The target was HypA, a nickel metallochaperone involved in hydrogenase maturation, from a bacterium of the Patescibacteria group.

Target sequence: MHDLHLADKIIKQILEFGRQNNLQKIKSAYIKIGDIFEHGETISPENLQFNLIILSKATLAEGAKYEVEKMDNLGEYEIVEIEG

The site combined a strand near the target's C-terminus, where hydrophobic residues alternate with glutamates, with the neighbouring helix and loops. The binder was an 85-residue minibinder.

Starting binder sequence: QLRVEVEAKGRLRFRFPRPFLERYADLMPEIRRQAEEKGLAGLQAFLAAKGIRLYRDGDDLVVEDPDGRVYEVRVSVVVRRRAAQ

In silico complex, binder last:
Amino acid sequence: MHDLHLADKIIKQILEFGRQNNLQKIKSAYIKIGDIFEHGETISPENLQFNLIILSKATLAEGAKYEVEKMDNLGEYEIVEIEG
Amino acid sequence: QLRVEVEAKGRLRFRFPRPFLERYADLMPEIRRQAEEKGLAGLQAFLAAKGIRLYRDGDDLVVEDPDGRVYEVRVSVVVRRRAAQ
Repeated sequence: MHDLHLADKIIKQILEFGRQNNLQKIKSAYIKIGDIFEHGETISPENLQFNLIILSKATLAEGAKYEVEKMDNLGEYEIVEIEG
Repeated sequence: QLRVEVEAKGRLRFRFPRPFLERYADLMPEIRRQAEEKGLAGLQAFLAAKGIRLYRDGDDLVVEDPDGRVYEVRVSVVVRRRAAQ
């Protein structure tokens, strides 16, 4: 079961940073994810990546490479860098 | 509220290929300064004054010099924003 809520929050932030910096295209985004639980299970990097791909369609970030790396942290995520 | 202002985050970074760095070595300090202070639009205006066009070719950001040489430039936003779910 996919949880789109976290990916929705992240894609909106990615798009805002892109817009703030006049990026006309987003080619990649690097994200770190800690231990975030949904329905008793952690959100895996692979699931977050998949959901980001889906939610980015028809946006400046469509087709971007989403690199999601696990970090040792409880309840947090980090948007590290966005390439345009 | 989607916007967060942090002093060390959200900065543009440009990376030019080595052939460009070598050919335009004398110009690079000012290119770097313009990019840091004025972002994409300011860098584009500065380069245009030197006869160098900065533009998007499909998904690629490129610079074209007066001799017609084309160099791919990479741009990123360094964010480093942590947030809780």

In the starting model, binder residues 75 to 85 ran alongside the target's Gly75 to Gly84, joined to them by backbone hydrogen bonds. Binder Leu12 rested against target Asn21. All structures and outcomes described here are computational predictions, untested by experiment. Each candidate carried mutations in the binder and was compared with the current lead, initially the starting design.

The first candidate changed alanine 8 to arginine and lysine 9 to arginine, and predicted binding was improved. Neither original helix residue had made lasting contact with the target. Arg9 now lay against target Gln20 and formed a backbone hydrogen bond to Asn21, while Arg8 grazed Phe17 and Gln20. The binder's helix had apparently gained a foothold, although the contributions of the mutations could not be separated. Both were carried forward.

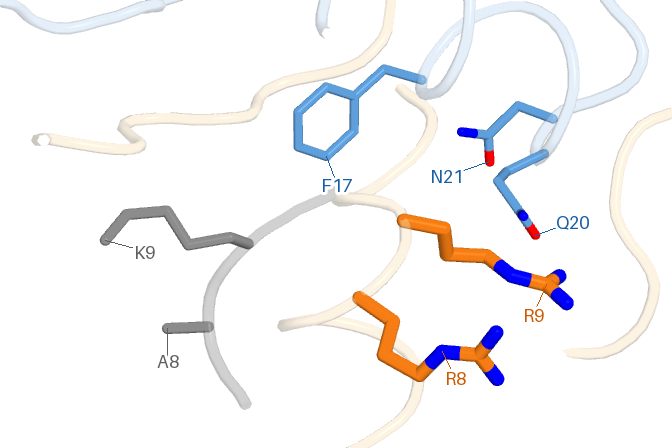
Alanine 8 to arginine and lysine 9 to arginine near target Phe17, Gln20 and Asn21, with the old binder laid onto the new pose (old side chains gray, new ones orange, target residues blue). In every panel, a dashed line is a polar contact in that particular model; the text follows the consensus of the predictions, so the two can differ.

Mutating arginine 56 to lysine left predicted binding essentially unchanged. Arg56 had sat near the like charge of target Lys27, whereas the lysine only brushed Gln24. Binder Asp60 gained a salt bridge to target Lys27, and binder Arg82 lost contact with Glu76. The exchange brought no net advantage, and the lead was kept.

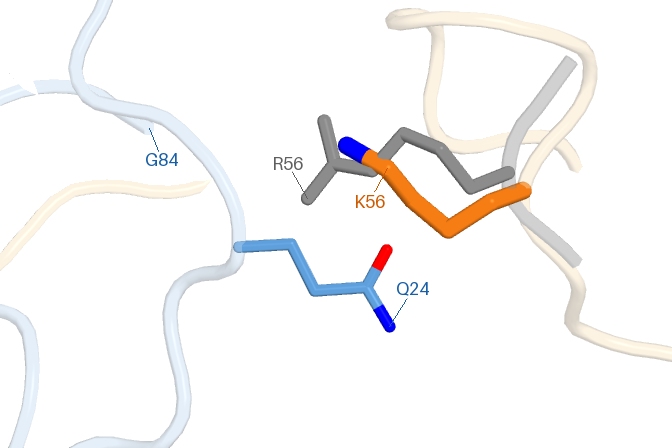
Arginine 56 to lysine, with target Gln24 and Gly84.

With arginine 81 changed to tryptophan, predicted affinity held level. The arginine had touched target Phe17; the indole spread across Gln13, Phe17, Tyr77 and Ile79, preserving the backbone hydrogen bond to Ile79. Binder Arg9, however, no longer rested on target Gln20, which may have offset the broader contact. The tryptophan was not adopted.

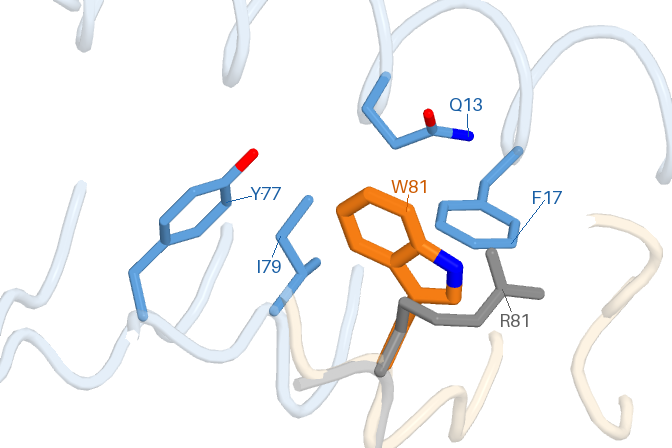
Arginine 81 to tryptophan, with target Gln13, Phe17, Tyr77 and Ile79.

A candidate combining leucine 12 to methionine with valine 77 to threonine underperformed severely in silico. No reliable bound arrangement emerged. In the lead, both residues had touched target Asn21, and Val77 had also contacted Leu23 and paired with the backbone of Ile82. A hydroxyl beside Leu23 or a more flexible side chain at position 12 could have unsettled this patch.

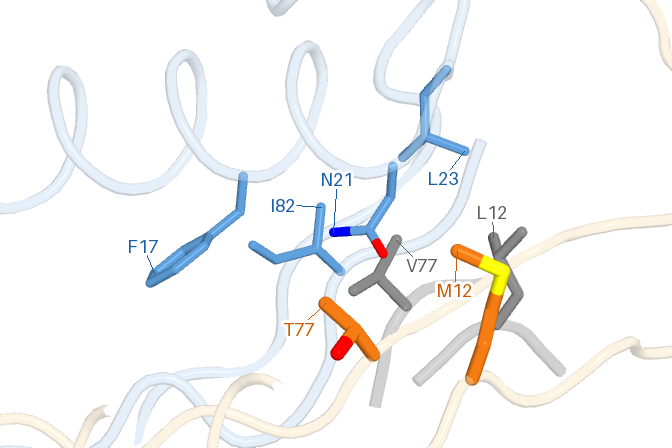
Leucine 12 to methionine and valine 77 to threonine, with target Phe17, Asn21, Leu23 and Ile82.

Predicted affinity fell sharply when arginine 82 was mutated to glycine. The arginine had lain against target Glu76 and Glu78, forming a salt bridge with the latter. Glycine made only a backbone hydrogen bond to Tyr77. Nearby, binder Arg80 lost its backbone bonds to target Ile79 and Val80, and binder Val79 left Ile82. The mutation probably cost both charge complementarity and strand stability, since glycine is a poor strand former.

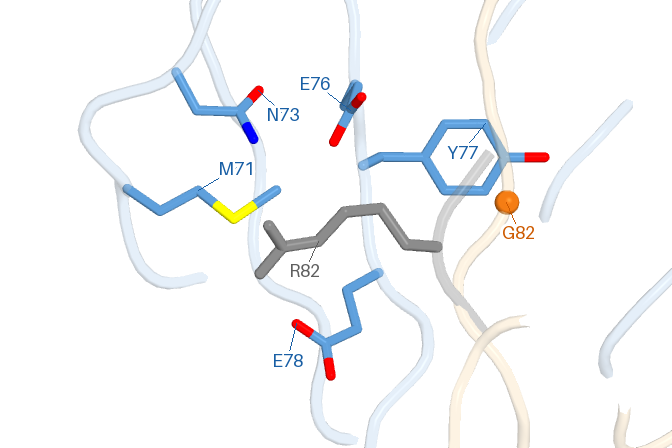
Arginine 82 to glycine, with target Met71, Asn73, Glu76, Tyr77 and Glu78.

The mutation of valine 78 to isoleucine outperformed the current lead in silico. Both residues lay against target Glu81, and binder Arg82 lost its contact with Glu76, so the contacts did not explain the gain. Isoleucine retains the β-branching that suits a strand, and its extra carbon may have covered the glutamate's aliphatic stem better. This candidate became the lead.

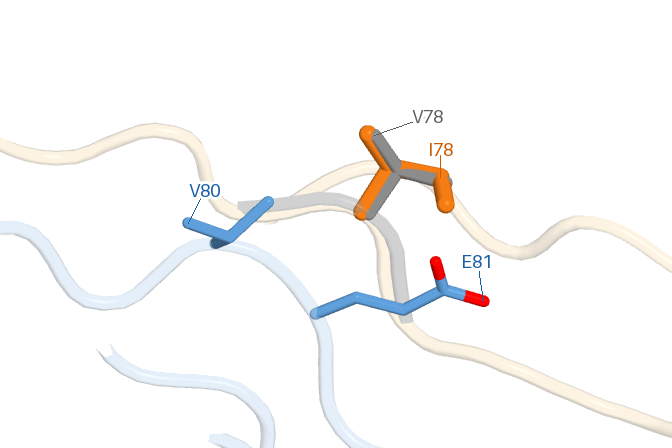
Valine 78 to isoleucine, with target Val80 and Glu81.

Changing arginine 9 to valine together with alanine 83 to isoleucine greatly reduced predicted binding. Arg9 had rested on target Gln20 and made hydrogen bonds to its backbone and to Asn21; the short valine merely skimmed Phe17. Ile83 kept alanine's contact and backbone bond with target Tyr77. The visible loss was thus at position 9, though the isoleucine could also have contributed.

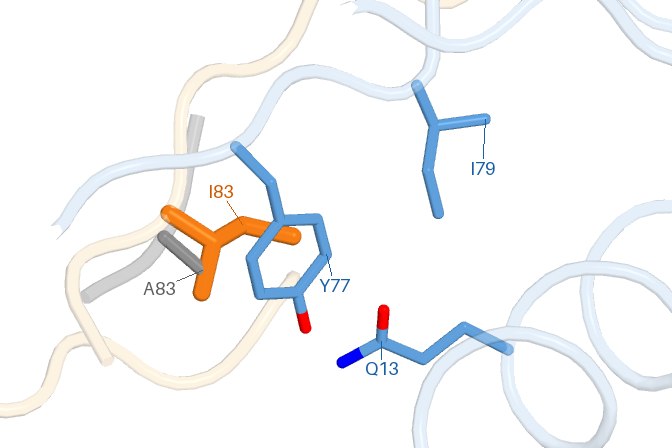
Alanine 83 to isoleucine, with target Gln13, Tyr77 and Ile79.

Arginine 56 to asparagine, paired with valine 75 to lysine, also caused a steep fall in predicted affinity. Asn56 removed the like charge near target Lys27 but found no steady partner. Lys75 retained the backbone bond to target Gly84 while losing valine's close fit against it. A new salt bridge from binder Asp60 to target Lys27 and a contact from binder Ser76 to Glu83 did not compensate. The compact, nonpolar valine may have mattered at this end of the strand.

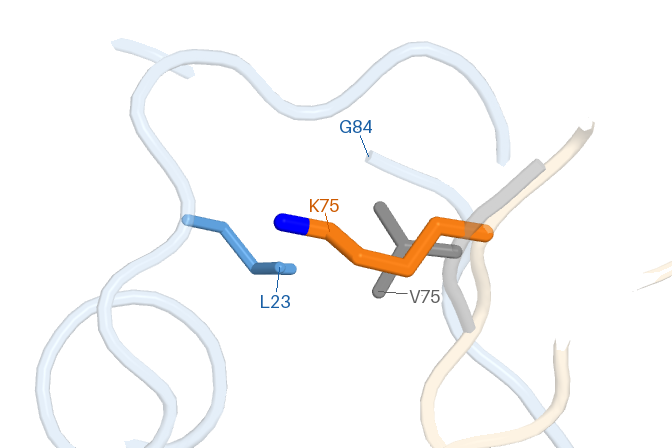
Valine 75 to lysine, with target Leu23 and Gly84.

The next candidate, arginine 9 to proline with alanine 83 to arginine, underperformed by a wide margin in silico. The binder could not be placed with confidence. The mutations affected separate regions, the helix contact with target Gln20 and Asn21 and the strand pairing at Tyr77, and either could have been responsible.

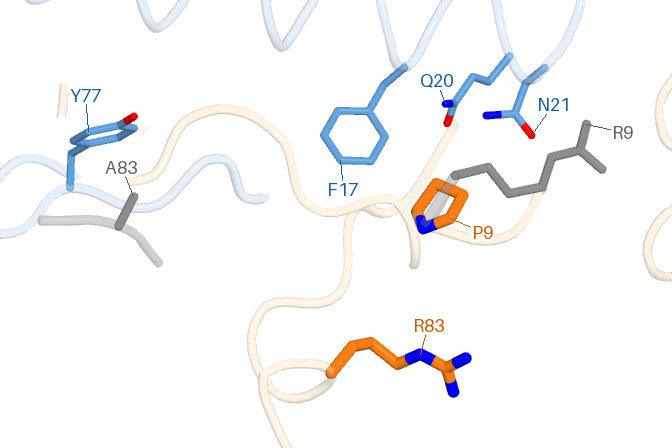
Arginine 9 to proline and alanine 83 to arginine, with the variant laid onto the earlier design's pose beside target Phe17, Gln20, Asn21 and Tyr77.

Arginine 9 to proline was then examined alone, and predicted binding was strongly reduced. All of this position's contacts with target Gln20 and Asn21 disappeared, while binder Arg82 regained Glu76. Proline lacks arginine's reach and hydrogen-bond donors and can distort a helix. This mutation was sufficient for a large loss without any change at position 83.

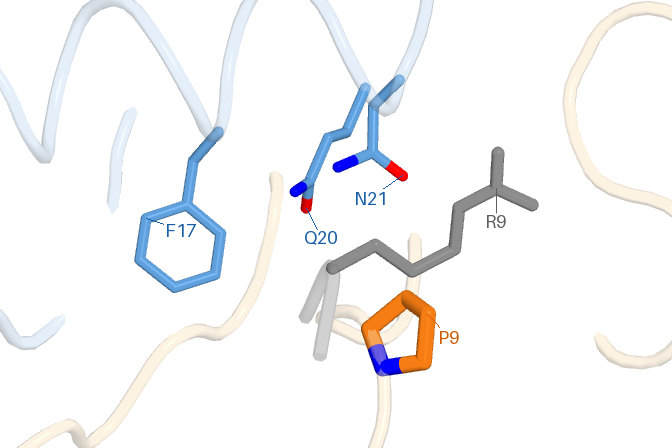
Arginine 9 to proline, with target Phe17, Gln20 and Asn21.

Replacing valine 75 with tyrosine sent predicted affinity far below that of the current lead. No dependable model of the complex was obtained. Valine had fitted against target Gly84 and paired with its backbone. Taken with the earlier lysine candidate, the result suggested that this position accommodated large, polar-tipped side chains poorly.

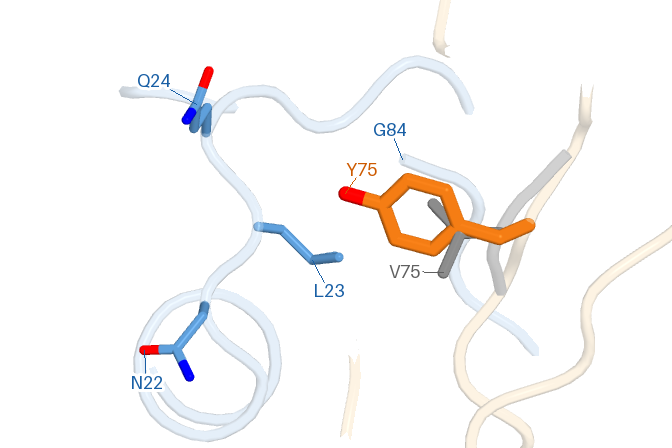
Valine 75 to tyrosine, with target Asn22, Leu23, Gln24 and Gly84.

When leucine 12 to glutamine was combined with arginine 81 to lysine, predicted binding was much reduced. Gln12 replaced leucine's nonpolar contact with hydrogen bonds to target Asn21, and Lys81 kept arginine's contacts with Phe17 and Ile79. Binder Arg9 lost its hold on target Gln20 and Asn21, perhaps displaced by the glutamine. New salt bridges, from binder Arg15 to target Glu83 and binder Asp60 to target Lys27, were not enough to compensate.

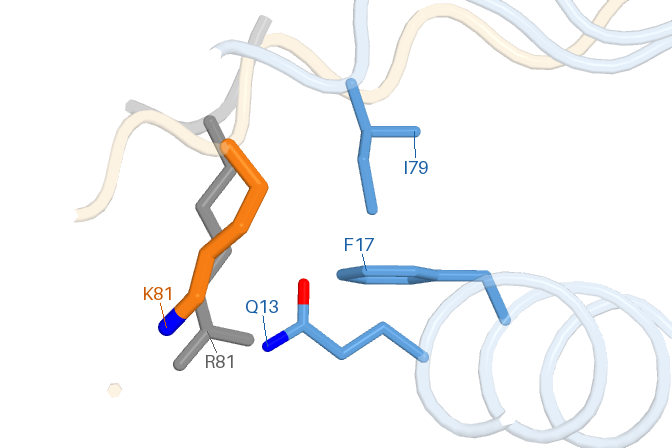
Arginine 81 to lysine, with target Gln13, Phe17 and Ile79.

The candidate carrying arginine 8 to alanine and serine 76 to alanine underperformed in silico. Ala8 lost the light contact with target Phe17 and Gln20. Ala76, lacking a hydroxyl, gave up the hydrogen bond to Glu81 and only grazed Ile82 and Glu83. Binder Arg9 again released target Gln20 and Asn21, and binder Arg74 approached the like charge of Lys27. These changes apparently outweighed the salt bridges gained by binder Arg15 and Asp60.

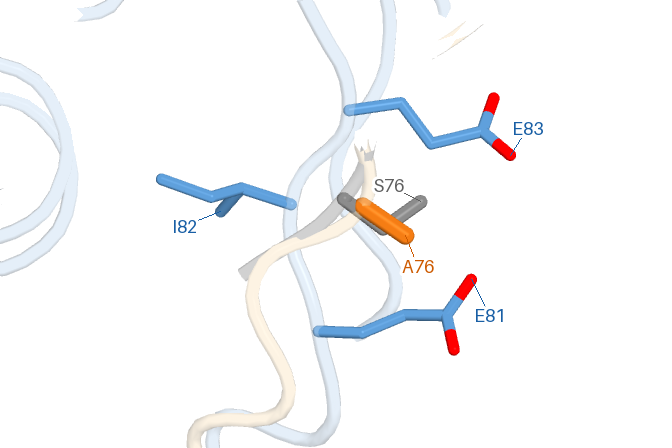
Serine 76 to alanine, with target Glu81, Ile82 and Glu83.

Predicted affinity dropped steeply for arginine 9 to proline combined with isoleucine 78 to valine. Pro9 again made no lasting contact, and Val78 only skimmed target Val80 and Glu81. Since proline alone had produced a large loss, the result said little about the valine.

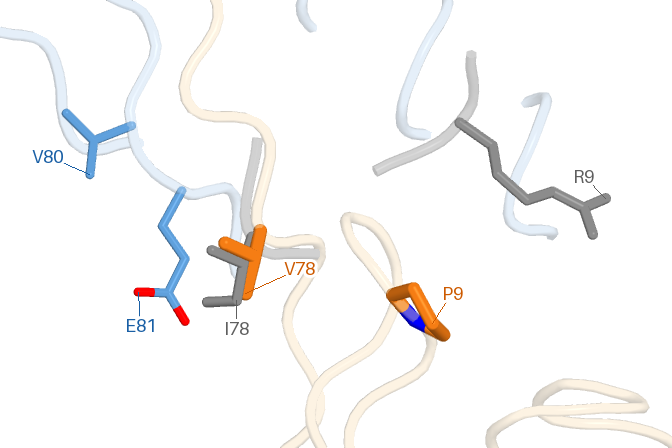
Isoleucine 78 to valine in the candidate also carrying arginine 9 to proline, with the old binder laid onto the new pose beside target Val80 and Glu81.

Mutating arginine 56 to threonine and alanine 83 to leucine reduced predicted binding. Thr56 traded the like-charge approach to target Lys27 for contact with Gln24, and Leu83 preserved the interactions with Tyr77. Binder Arg15, Leu40 and Asp60 gained contacts, but binder Val79 left target Ile82 and binder Gln85 left Leu6. The bulkier leucine may have shifted the strand away from these hydrophobic partners, although its effect was not isolated.

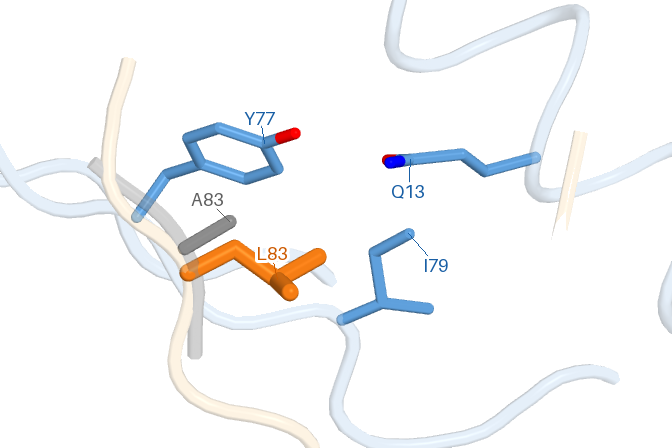
Alanine 83 to leucine, with target Gln13, Tyr77 and Ile79.

With glutamine 85 mutated to histidine, predicted affinity rose. The terminal glutamine had hydrogen-bonded to target His5, touched Leu6 and Ile36, and paired with the backbone of Gly75. Histidine kept that pairing, nestled among His5, Leu6, Ile36 and Tyr77, and hydrogen-bonded to target Lys9 and Glu38. Its flat ring, able both to donate and to accept hydrogen bonds, seemed well matched to this partly nonpolar, partly charged pocket. The mutation was carried forward.

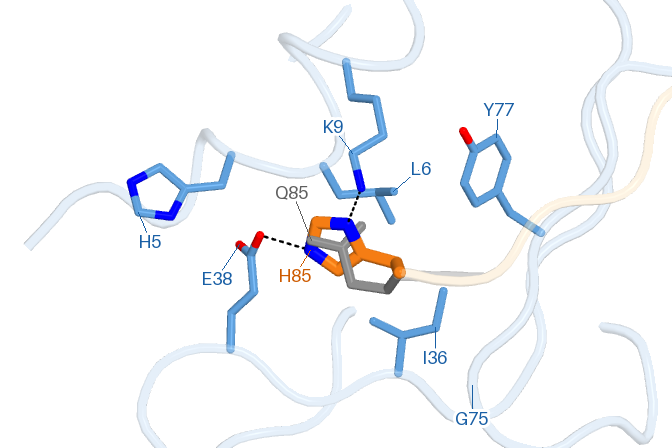
Glutamine 85 to histidine, with target His5, Leu6, Lys9, Ile36, Glu38, Gly75 and Tyr77.

Arginine 15 to histidine underperformed the current lead in silico. The arginine had made only glancing contact with target Glu81 and Glu83, and the shorter, largely neutral histidine made no steady contact. A positive charge near these glutamates probably helped even without a persistent salt bridge.

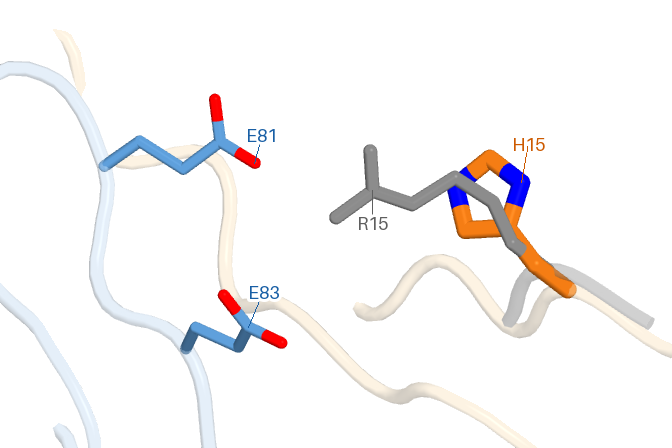
Arginine 15 to histidine, with target Glu81 and Glu83.

Predicted binding was reduced by isoleucine 78 to valine together with arginine 81 to phenylalanine. Val78 still touched target Glu81, and Phe81 kept the backbone bond to Ile79 while adding side-chain contacts with Gln13, Phe17 and Ile79. Binder Ser76 and Val77 also gained contacts, so the contacts did not account for the decline. Reversal of the earlier isoleucine gain was a plausible cause, but a cost from phenylalanine could not be excluded.

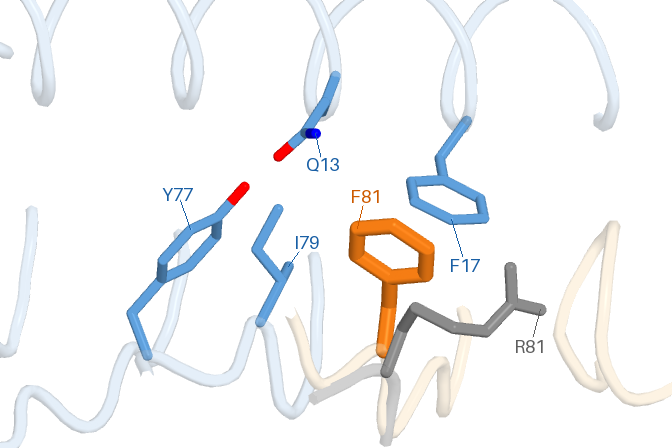
Arginine 81 to phenylalanine, with target Gln13, Phe17, Tyr77 and Ile79.

Changing arginine 80 to aspartate made no appreciable difference to predicted affinity. Both residues formed backbone hydrogen bonds with target Ile79 and Val80, and the aspartate was tolerated despite the nearby negative charge of Glu78. The position appeared to act mainly through its backbone, and the lead was retained.

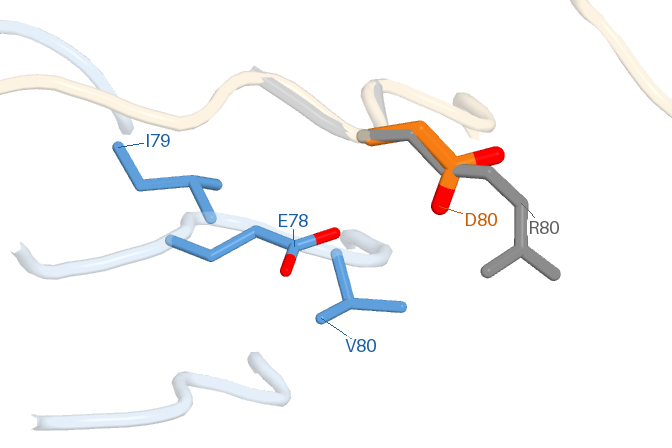
Arginine 80 to aspartate, with target Glu78, Ile79 and Val80.

The best design overall therefore carried alanine 8 to arginine, lysine 9 to arginine, valine 78 to isoleucine and glutamine 85 to histidine. It far outperformed the starting design in silico, and its interface was modelled with confidence.

Final binder sequence: QLRVEVERRGRLRFRFPRPFLERYADLMPEIRRQAEEKGLAGLQAFLAAKGIRLYRDGDDLVVEDPDGRVYEVRVSVIVRRRAAH

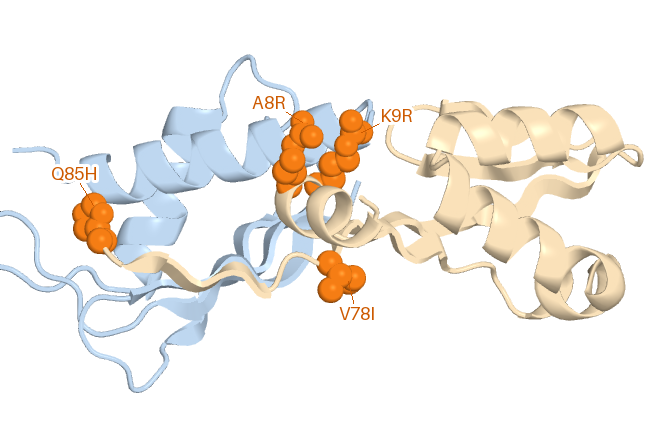
The final complex, with the target in pale blue, the binder in pale orange and the side chains that differ from the start as orange spheres.

For this target, the predictions favored continuous backbone pairing along the stretch from Gly75 to Gly84. On the binder, they favored compact valine at position 75, isoleucine at 78 against target Glu81, arginine at 82 opposite target Glu78, and histidine at 85 in the mixed pocket around target Leu6 and Glu38. Away from the paired strand, they favored the long, hydrogen-bonding Arg9 at target Gln20 and Asn21, and the positive Arg15 near target Glu81 and Glu83. Binder Val79 supplied hydrophobic contact but was never varied. The case for keeping binder Arg8, Leu12, Ser76, Val77 and Ala83 rested only on paired mutations.

The models tolerated lysine at binder position 56, aspartate at 80 and tryptophan at 81, without benefit. They disfavored proline at 9, tyrosine at 75, glycine at 82 and histidine at 15. Extra aromatic contacts or peripheral salt bridges did not in themselves raise predicted affinity, and the predictions favored preserving the strand pairing and the helix contact before adding either.